User: What surface of the target, a GIY-YIG nuclease family protein from Laceyella putida, does this minibinder cover?

Target: MNDINAKLLSLPDEQKLELLNWSEQLRKKTKQGRYKRIDVVTFPTHISGVYTIINRVSGKQYIGQSTCINDRISKHRSLLSMGLHPSIQLQRDYYNLGPEAFDVVILEKVPDKKMLRQRENYWISAYKVTELYNTVRDHQRATRAHKRKQYDEQYIQGSLFDFIN

Starting binder: MSKRERLLEILDRLAARASPDIEGGLIRLKILAIIAPSSAEARRALVEAAEETLEVARRSGDPENVRDLEEFVRLAREIEAEAQ

Predicted structure:
Amino acid sequence: MNDINAKLLSLPDEQKLELLNWSEQLRKKTKQGRYKRIDVVTFPTHISGVYTIINRVSGKQYIGQSTCINDRISKHRSLLSMGLHPSIQLQRDYYNLGPEAFDVVILEKVPDKKMLRQRENYWISAYKVTELYNTVRDHQRATRAHKRKQYDEQYIQGSLFDFIN
Amino acid sequence: MSKRERLLEILDRLAARASPDIEGGLIRLKILAIIAPSSAEARRALVEAAEETLEVARRSGDPENVRDLEEFVRLAREIEAEAQ
């Protein structure tokens, strides 16, 4: 293990958590510049992670996860175009505002697919229910899951290593 | 105020502007600045990462980010040199 990795691992857990929180806050702030229009966007087919579909007019979001974000966004686009999306509110806004009002952002790449649900719950719990197209039930579930599991220390250390390596 | 404290203040200013093109660079710089006091390898990596991040900012053409990163690079180099 090189010296940088050893020093990172030896940091107090509180400091590692502060670093992760700092980076997540920065990612929230910068996501505006990562917006790609839902009607034209493609992503590499190997990316698994957490994404959001954002209504640019209201700021309201639909947060989801997928083992292949590209395929999942293509399915969202198809369902929204056909009027068949399971989120009634998202479908209504998409119809009323048109596809050009909606963007997609990858919130977090999550290579360990076992972590997808946990990371989705984190992102859902990070927003008020009134800011989301996700259901109240999904938000409540995500909030409970996040409180019960304070932090996954192994994921935190792996995430920090990705920035260093 | 110490040079390391000045580095961290510069990172907070850069983070507040929230430029997406340098996001990954800023996160890397934050981590390296935290561990730099205890690791010569981290101090060297800090200078290298700062120079890379500055190059990205120059291509984007944001003069406030460029000025802050130029100061960051100068301070990171001084910290590395003084630890020798």
């Amino acid at each position: 293990m090189n010296d940088i990795n050893a020093k990172l691992l030896s940091l107090p857990d509180e400091q590692k958590l502060e670093l992760l929180n700092w980076s997540e806050q920065l990612r929230k702030k910068t996501k505006q510049g990562r917006y790609k229009r839902i009607d034209v966007v493609t992503f590499p087919t190997h990316i698994s992670g957490v994404y959001t579909i954002i209504n640019r007019v209201s700021g309201k979001q639909y947060i989801g996860q997928s083992t292949c974000i590209n395929d999942r966004i293509s399915k969202h686009r198809s369902l929204l175009s056909m009027g068949l999306h399971p989120s009634i509110q998202l479908q209504r806004d998409y119809y009323n505002l048109g596809p050009e009002a909606f963007d997609v952002v990858i919130l977090e790449k999550v290579p360990d697919k076992k972590m997808l649900r946990q990371r989705e719950n984190y992102w859902i719990s990070a927003y008020k229910v009134t800011e989301l197209y996700n259901t109240v039930r999904d938000h409540q579930r995500a909030t409970r899951a996040h409180k019960r599991k304070q932090y996954d220390e192994q994921y935190i250390q792996g995430s920090l290593f990705d920035f260093i390596n | 105020m110490s040079k390391r404290e000045r580095l961290l203040e510069i990172l907070d200013r850069l983070a507040a502007r929230a430029s997406p093109d340098i996001e990954g660079g800023l996160i890397r710089l934050k981590i390296l600045a935290i561990i730099a006091p205890s690791s010569a390898e981290a101090r060297r990596a800090l200078v290298e990462a700062a120079e890379e991040t500055l190059e990205v900012a120059r291509r984007s053409g944001d003069p406030e980010n460029v000025r802050d990163l130029e100061e960051f690079v100068r301070l990171a180099r001084e910290i590395e040199a003084e630890a020798q």

Model: Mainly the target's N-terminal helices: a hydrophobic stretch including Ile4, Leu11, Leu19, Trp22 and Leu26, flanked by charged residues. The binder's second helix supplies most contacts. All structures and outcomes here are computed, not measured.

User: The first round makes two binder edits, L26G and S38Y. In helix 2, Leu26 rests on the target's own Leu26, and Ser38 on its Lys7. Is predicted binding tighter or weaker?

Model: Much weaker, with no reliable pose. Lost hydrophobic packing or tyrosine's bulk could be responsible. The starting design remains the parent, the best so far.

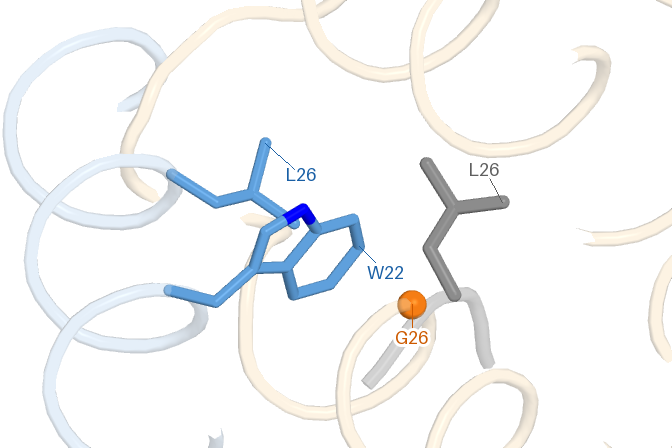
L26G near target Trp22 and Leu26, with the old side chain gray, the new one orange and target residues blue. Each close-up shows one of several predicted models, with close polar atoms joined by dashes; a bond that most other predictions lack is treated as absent in the text.

User: Ala15, in helix 1, touches target Trp22. How would A15I change engagement?

Model: It sharply weakens predicted engagement. No dependable pose emerges, so contacts cannot explain why.

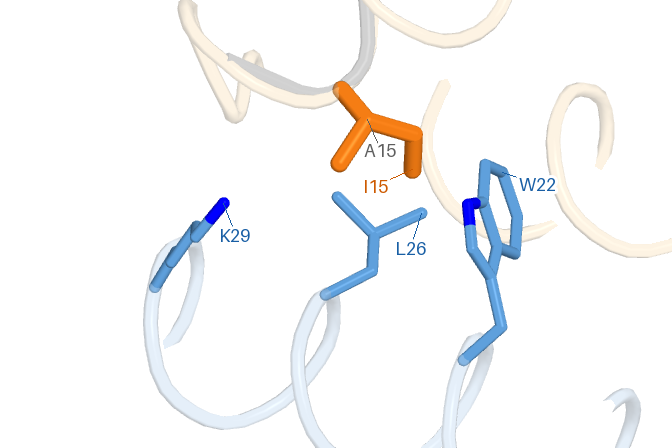
A15I near target Trp22, Leu26 and Lys29.

User: Glu41, in helix 3, touches target Asp3 and Ile4, hydrogen-bonding to Asp3's backbone despite their like charges. Would E41H improve on the parent?

Model: No, it is a large predicted setback, and the binder's placement becomes uncertain. Losing that hydrogen bond may outweigh any relief from repulsion.

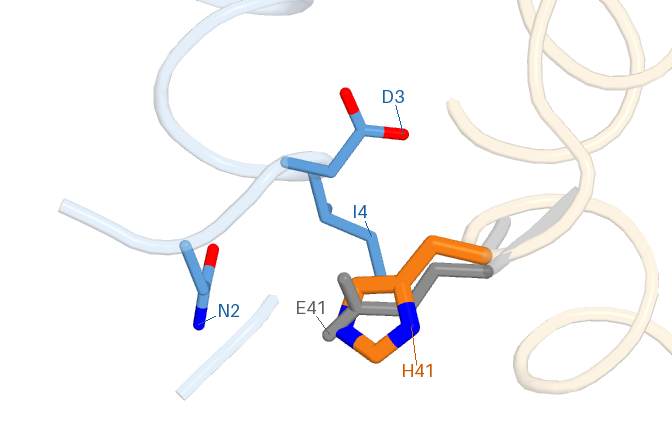
E41H near target Asn2, Asp3 and Ile4.

User: In helix 2, Glu23 forms salt bridges with target Arg27 and Arg34 and a hydrogen bond with Thr30. Ile31 contacts target Leu19, Leu160, Phe163 and Ile164. Are E23Q and I31A expected to raise affinity?

Model: Yes, an increase is expected, and this becomes the parent. The pose shifts: Gln23 meets target Leu26 and Tyr35, Ala31 meets Leu8 and Leu19, and binder Ile27 reaches target Arg56 and Gly59. Shedding charge and bulk may allow the new fit, though neither edit is tested alone.

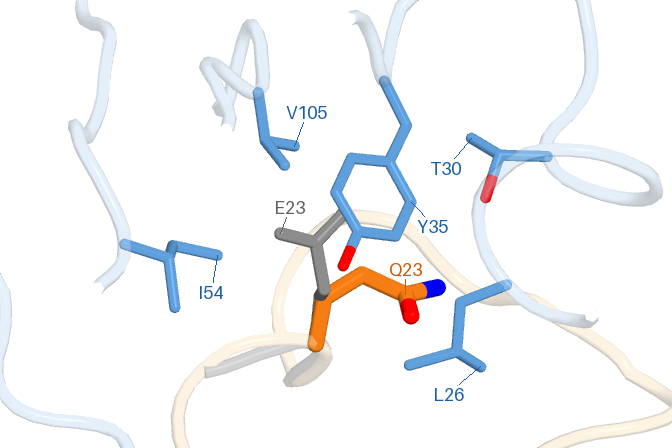
E23Q near target Leu26, Thr30, Tyr35 and Ile54.

User: Asp12, in helix 1, hydrogen-bonds to target Trp22, while Gly24, in helix 2, grazes target Ile54, Gly59 and Gln61. Do D12L and G24Q tighten or loosen modelled binding?

Model: They loosen it greatly. Leu12 lands on target Gly59 and Glu131, and Gln24 only brushes Arg27 and Asp162. Leucine cannot accept the tryptophan's hydrogen bond, and glutamine may not fit where glycine did.

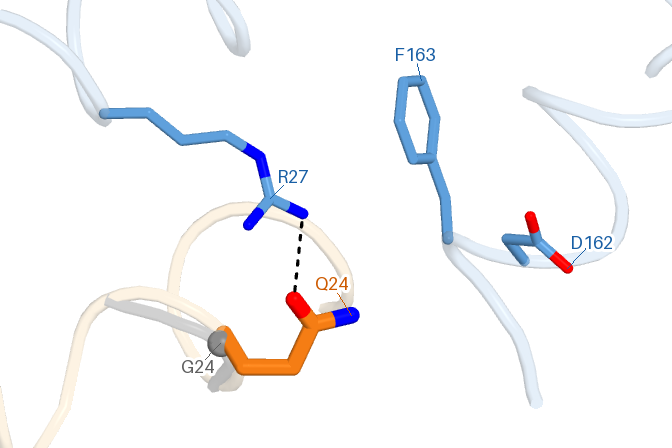
G24Q near target Arg27, Asp162 and Phe163.

User: Leu32, in helix 2, lies against target Ile4 and Leu8. Glu48, in helix 3, forms a salt bridge with target Lys128. What do L32F and E48K do to engagement?

Model: Predicted engagement falls steeply. Phe32 keeps both partners, but Lys48 loses the salt bridge and touches target Met1. The charge reversal is the likelier cause, though phenylalanine may contribute.

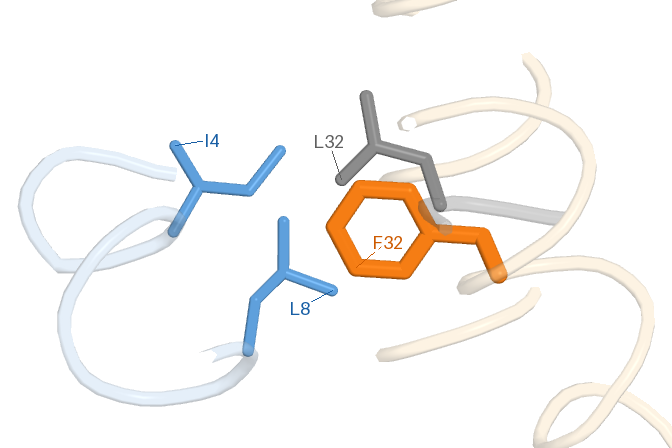
L32F near target Ile4 and Leu8.

User: Would L32E alone, at that same Ile4 and Leu8 contact, be an improvement?

Model: No, a predicted setback. Glu32 keeps target Ile4 and pairs with Lys7 but loses Leu8, while binder Arg28 loses hydrogen bonds. The salt bridge apparently cannot replace leucine's hydrophobic fit.

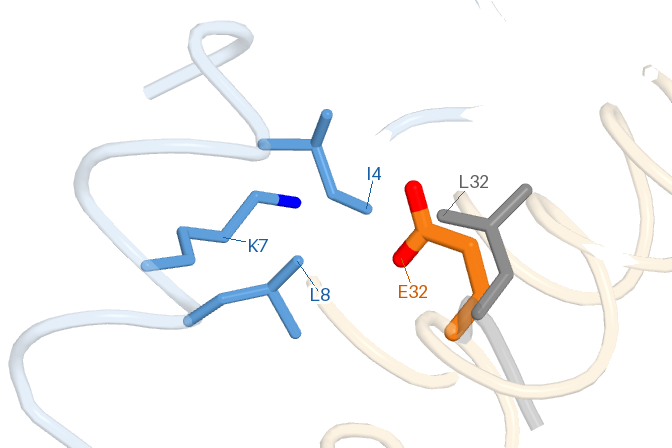
L32E near target Ile4, Lys7 and Leu8.

User: Gly24 skims target Ile54, Gly59 and Gln61, and Lys30, also in helix 2, lies along target Leu19 and Trp22. Should G24N with K30L increase affinity?

Model: No, a large decrease is expected, with no trustworthy pose. Both substitutions at Gly24 suggest little room there, but each comes with another edit.

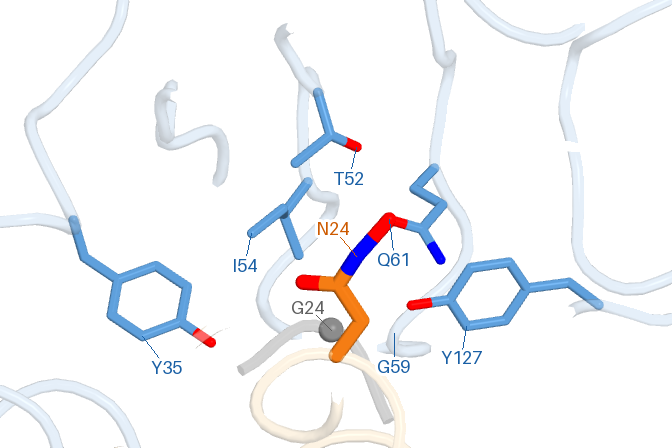
G24N near target Ile54, Gly59 and Gln61.

User: Ala16, in helix 1, hardly touches target Lys29. Arg28, in helix 2, hydrogen-bonds to target Asn5 and the Ser58 backbone and pairs with Glu131. Is predicted binding stronger or weaker with A16G and R28V?

Model: Far weaker. Gly16 still grazes Lys29, Val28 makes no lasting contact, and the pose moves. Valine probably cannot replace arginine's long polar reach, and glycine may also loosen helix 1.

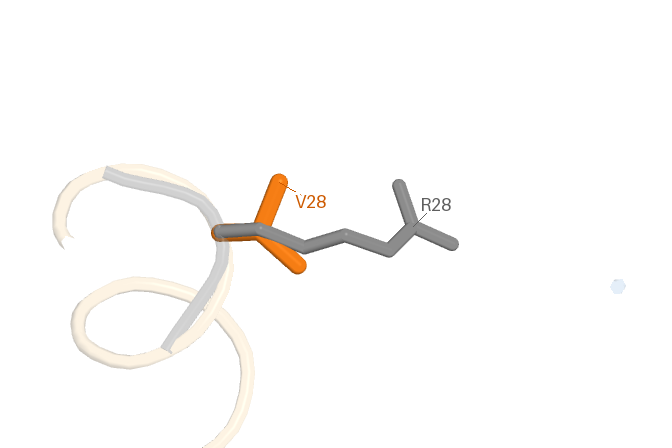
The R28V site, with no target residue close enough to draw.

User: Lys30 rests on target Leu19 and Trp22, and Glu41 now touches Ile4 and pairs with Lys7. How do K30V and E41A affect engagement?

Model: They greatly weaken it in the prediction, leaving no credible pose. Both shorten side chains, plausibly costing packing and a salt bridge.

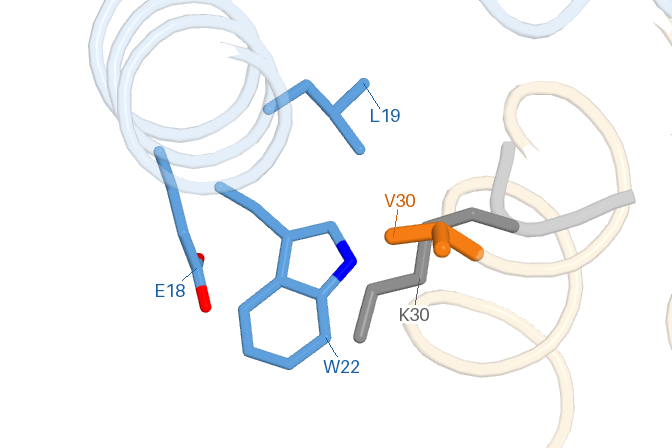
K30V near target Glu18, Leu19 and Trp22.

User: Ala18, in the loop after helix 1, touches target Lys29. Would A18L be a step up?

Model: No, the prediction is a large step down. Leu18 instead meets target Thr30 and makes a backbone hydrogen bond with Arg34, while binder Ile35 loses target Leu11. The extra bulk may displace the loop.

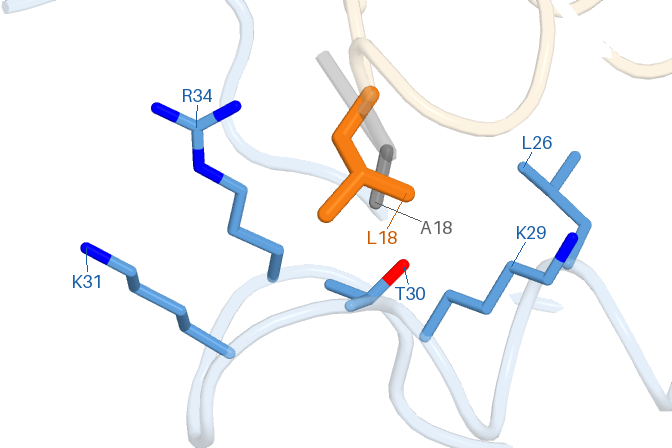
A18L near target Lys29, Thr30 and Arg34.

User: Is A18E, at that same contact with Lys29, expected to raise affinity?

Model: No, a large drop is expected. Glu18 hydrogen-bonds to target Thr30 and makes a backbone hydrogen bond with Arg34, but binder Ile27 and Ile35 lose packing. Since leucine also fares badly, size seems to matter more than charge.

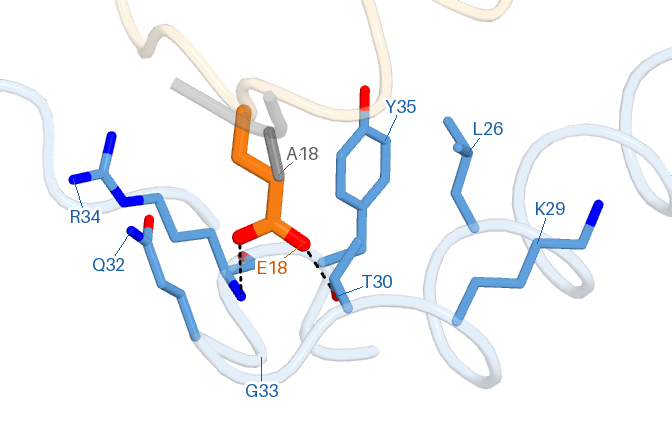
A18E near target Lys29, Thr30 and Arg34.

User: Asp12 hydrogen-bonds to target Trp22, and Lys30 touches both Trp22 and Leu19. Do D12G and K30R make modelled binding tighter or looser?

Model: Much looser. Gly12 has no stable contact, and Arg30 keeps Trp22 but loses Leu19. Disturbing the grip around the tryptophan probably hurts, though the edits cannot be separated.

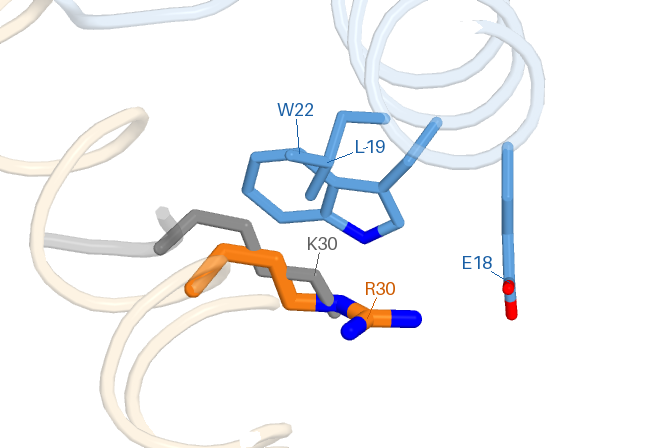
K30R near target Glu18, Leu19 and Trp22.

User: Glu52, in helix 3, contacts target Tyr127 and Lys128, close to the like-charged Glu131. How would E52F alter engagement?

Model: It strengthens predicted engagement and is carried forward. Phe52 keeps Tyr127 and Lys128. It likely helps by removing repulsion with Glu131 and offering a broad nonpolar face to the tyrosine and the lysine's hydrocarbon chain.

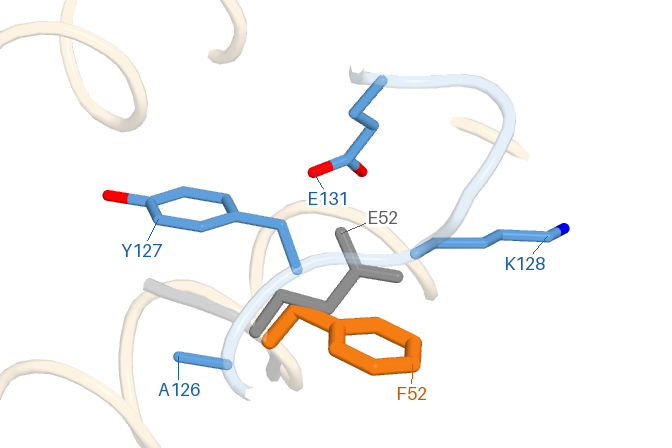
E52F near target Tyr127, Lys128 and Glu131.

User: Ala15 now touches target Trp22 and Gln25, and Val56, in helix 3, touches target Ala126 and Tyr127. Would A15I with V56I beat the parent?

Model: Yes, it is a predicted improvement and the new parent. Ile15 adds target Leu26 and a backbone hydrogen bond with Lys29, while Ile56 adds Trp123. Both appear to extend hydrophobic packing. A15I fares badly alone in the starting design, so either the shifted pose accommodates it or V56I compensates.

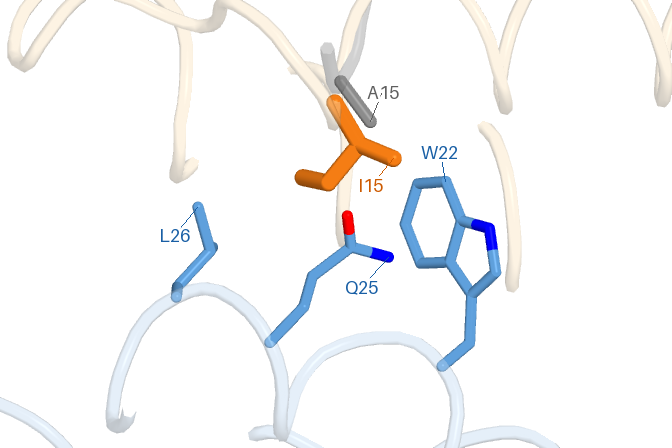
A15I near target Trp22, Gln25 and Leu26.

User: Arg59, in helix 3, leans on target Tyr122 and hydrogen-bonds to it. Is R59E expected to increase affinity?

Model: No, a large decrease is expected. Glu59 instead pairs with target Arg72 and makes a backbone hydrogen bond with Arg117. The reversed charge may draw the binder away from Tyr122.

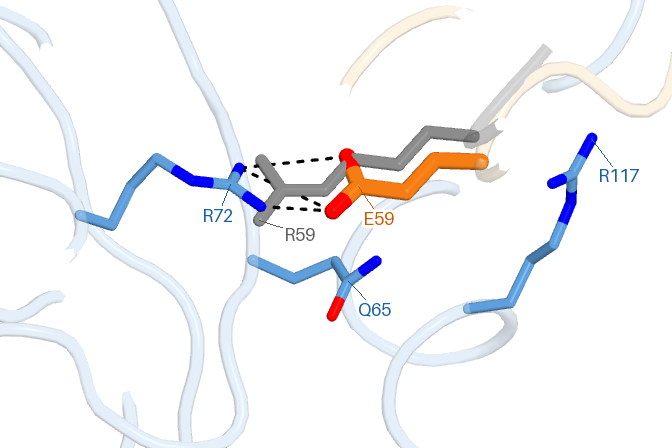
R59E near target Gln65, Arg72 and Arg117.

User: Which design comes out best?

Model: The one carrying A15I, E23Q, I31A, E52F and V56I, predicted to bind far better than the start, with a confidently modelled interface.

Final binder: MSKRERLLEILDRLIARASPDIQGGLIRLKALAIIAPSSAEARRALVEAAEFTLEIARRSGDPENVRDLEEFVRLAREIEAEAQ

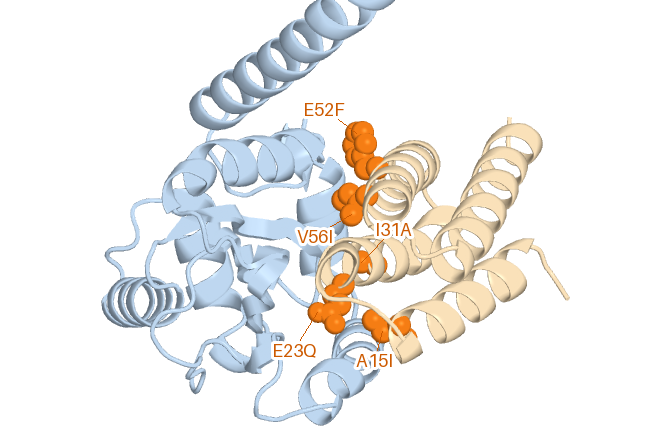
The final complex, with the target pale blue, the binder pale orange and side chains that differ from the start as orange spheres.

User: What does this target want from a binder?

Model: The predictions favor hydrophobic packing bordered by specific polar contacts. Around target Trp22, the binder offers Asp12 as a hydrogen-bond acceptor, Lys30 as a long chain and, in the final setting, Ile15. Along helix 2, neutral Gln23 and small Ala31 work as a pair, with aliphatic Ile27, Leu32 and Ile35 alongside and Arg28 reaching target Asn5, Ser58 and Glu131. On helix 3, aromatic Phe52 and aliphatic Ile56 cover the patch around target Tyr127, flanked by Glu48 at target Lys128 and Arg59 at target Tyr122.

The predictions disfavor larger residues at binder position 18 and acids at 32, 52 or 59. Less certainly, since the evidence comes from paired edits, they argue against enlarging Gly24 or replacing Asp12, Arg28, Lys30 or Glu48. A new salt bridge is no guarantee of a gain when it costs existing packing.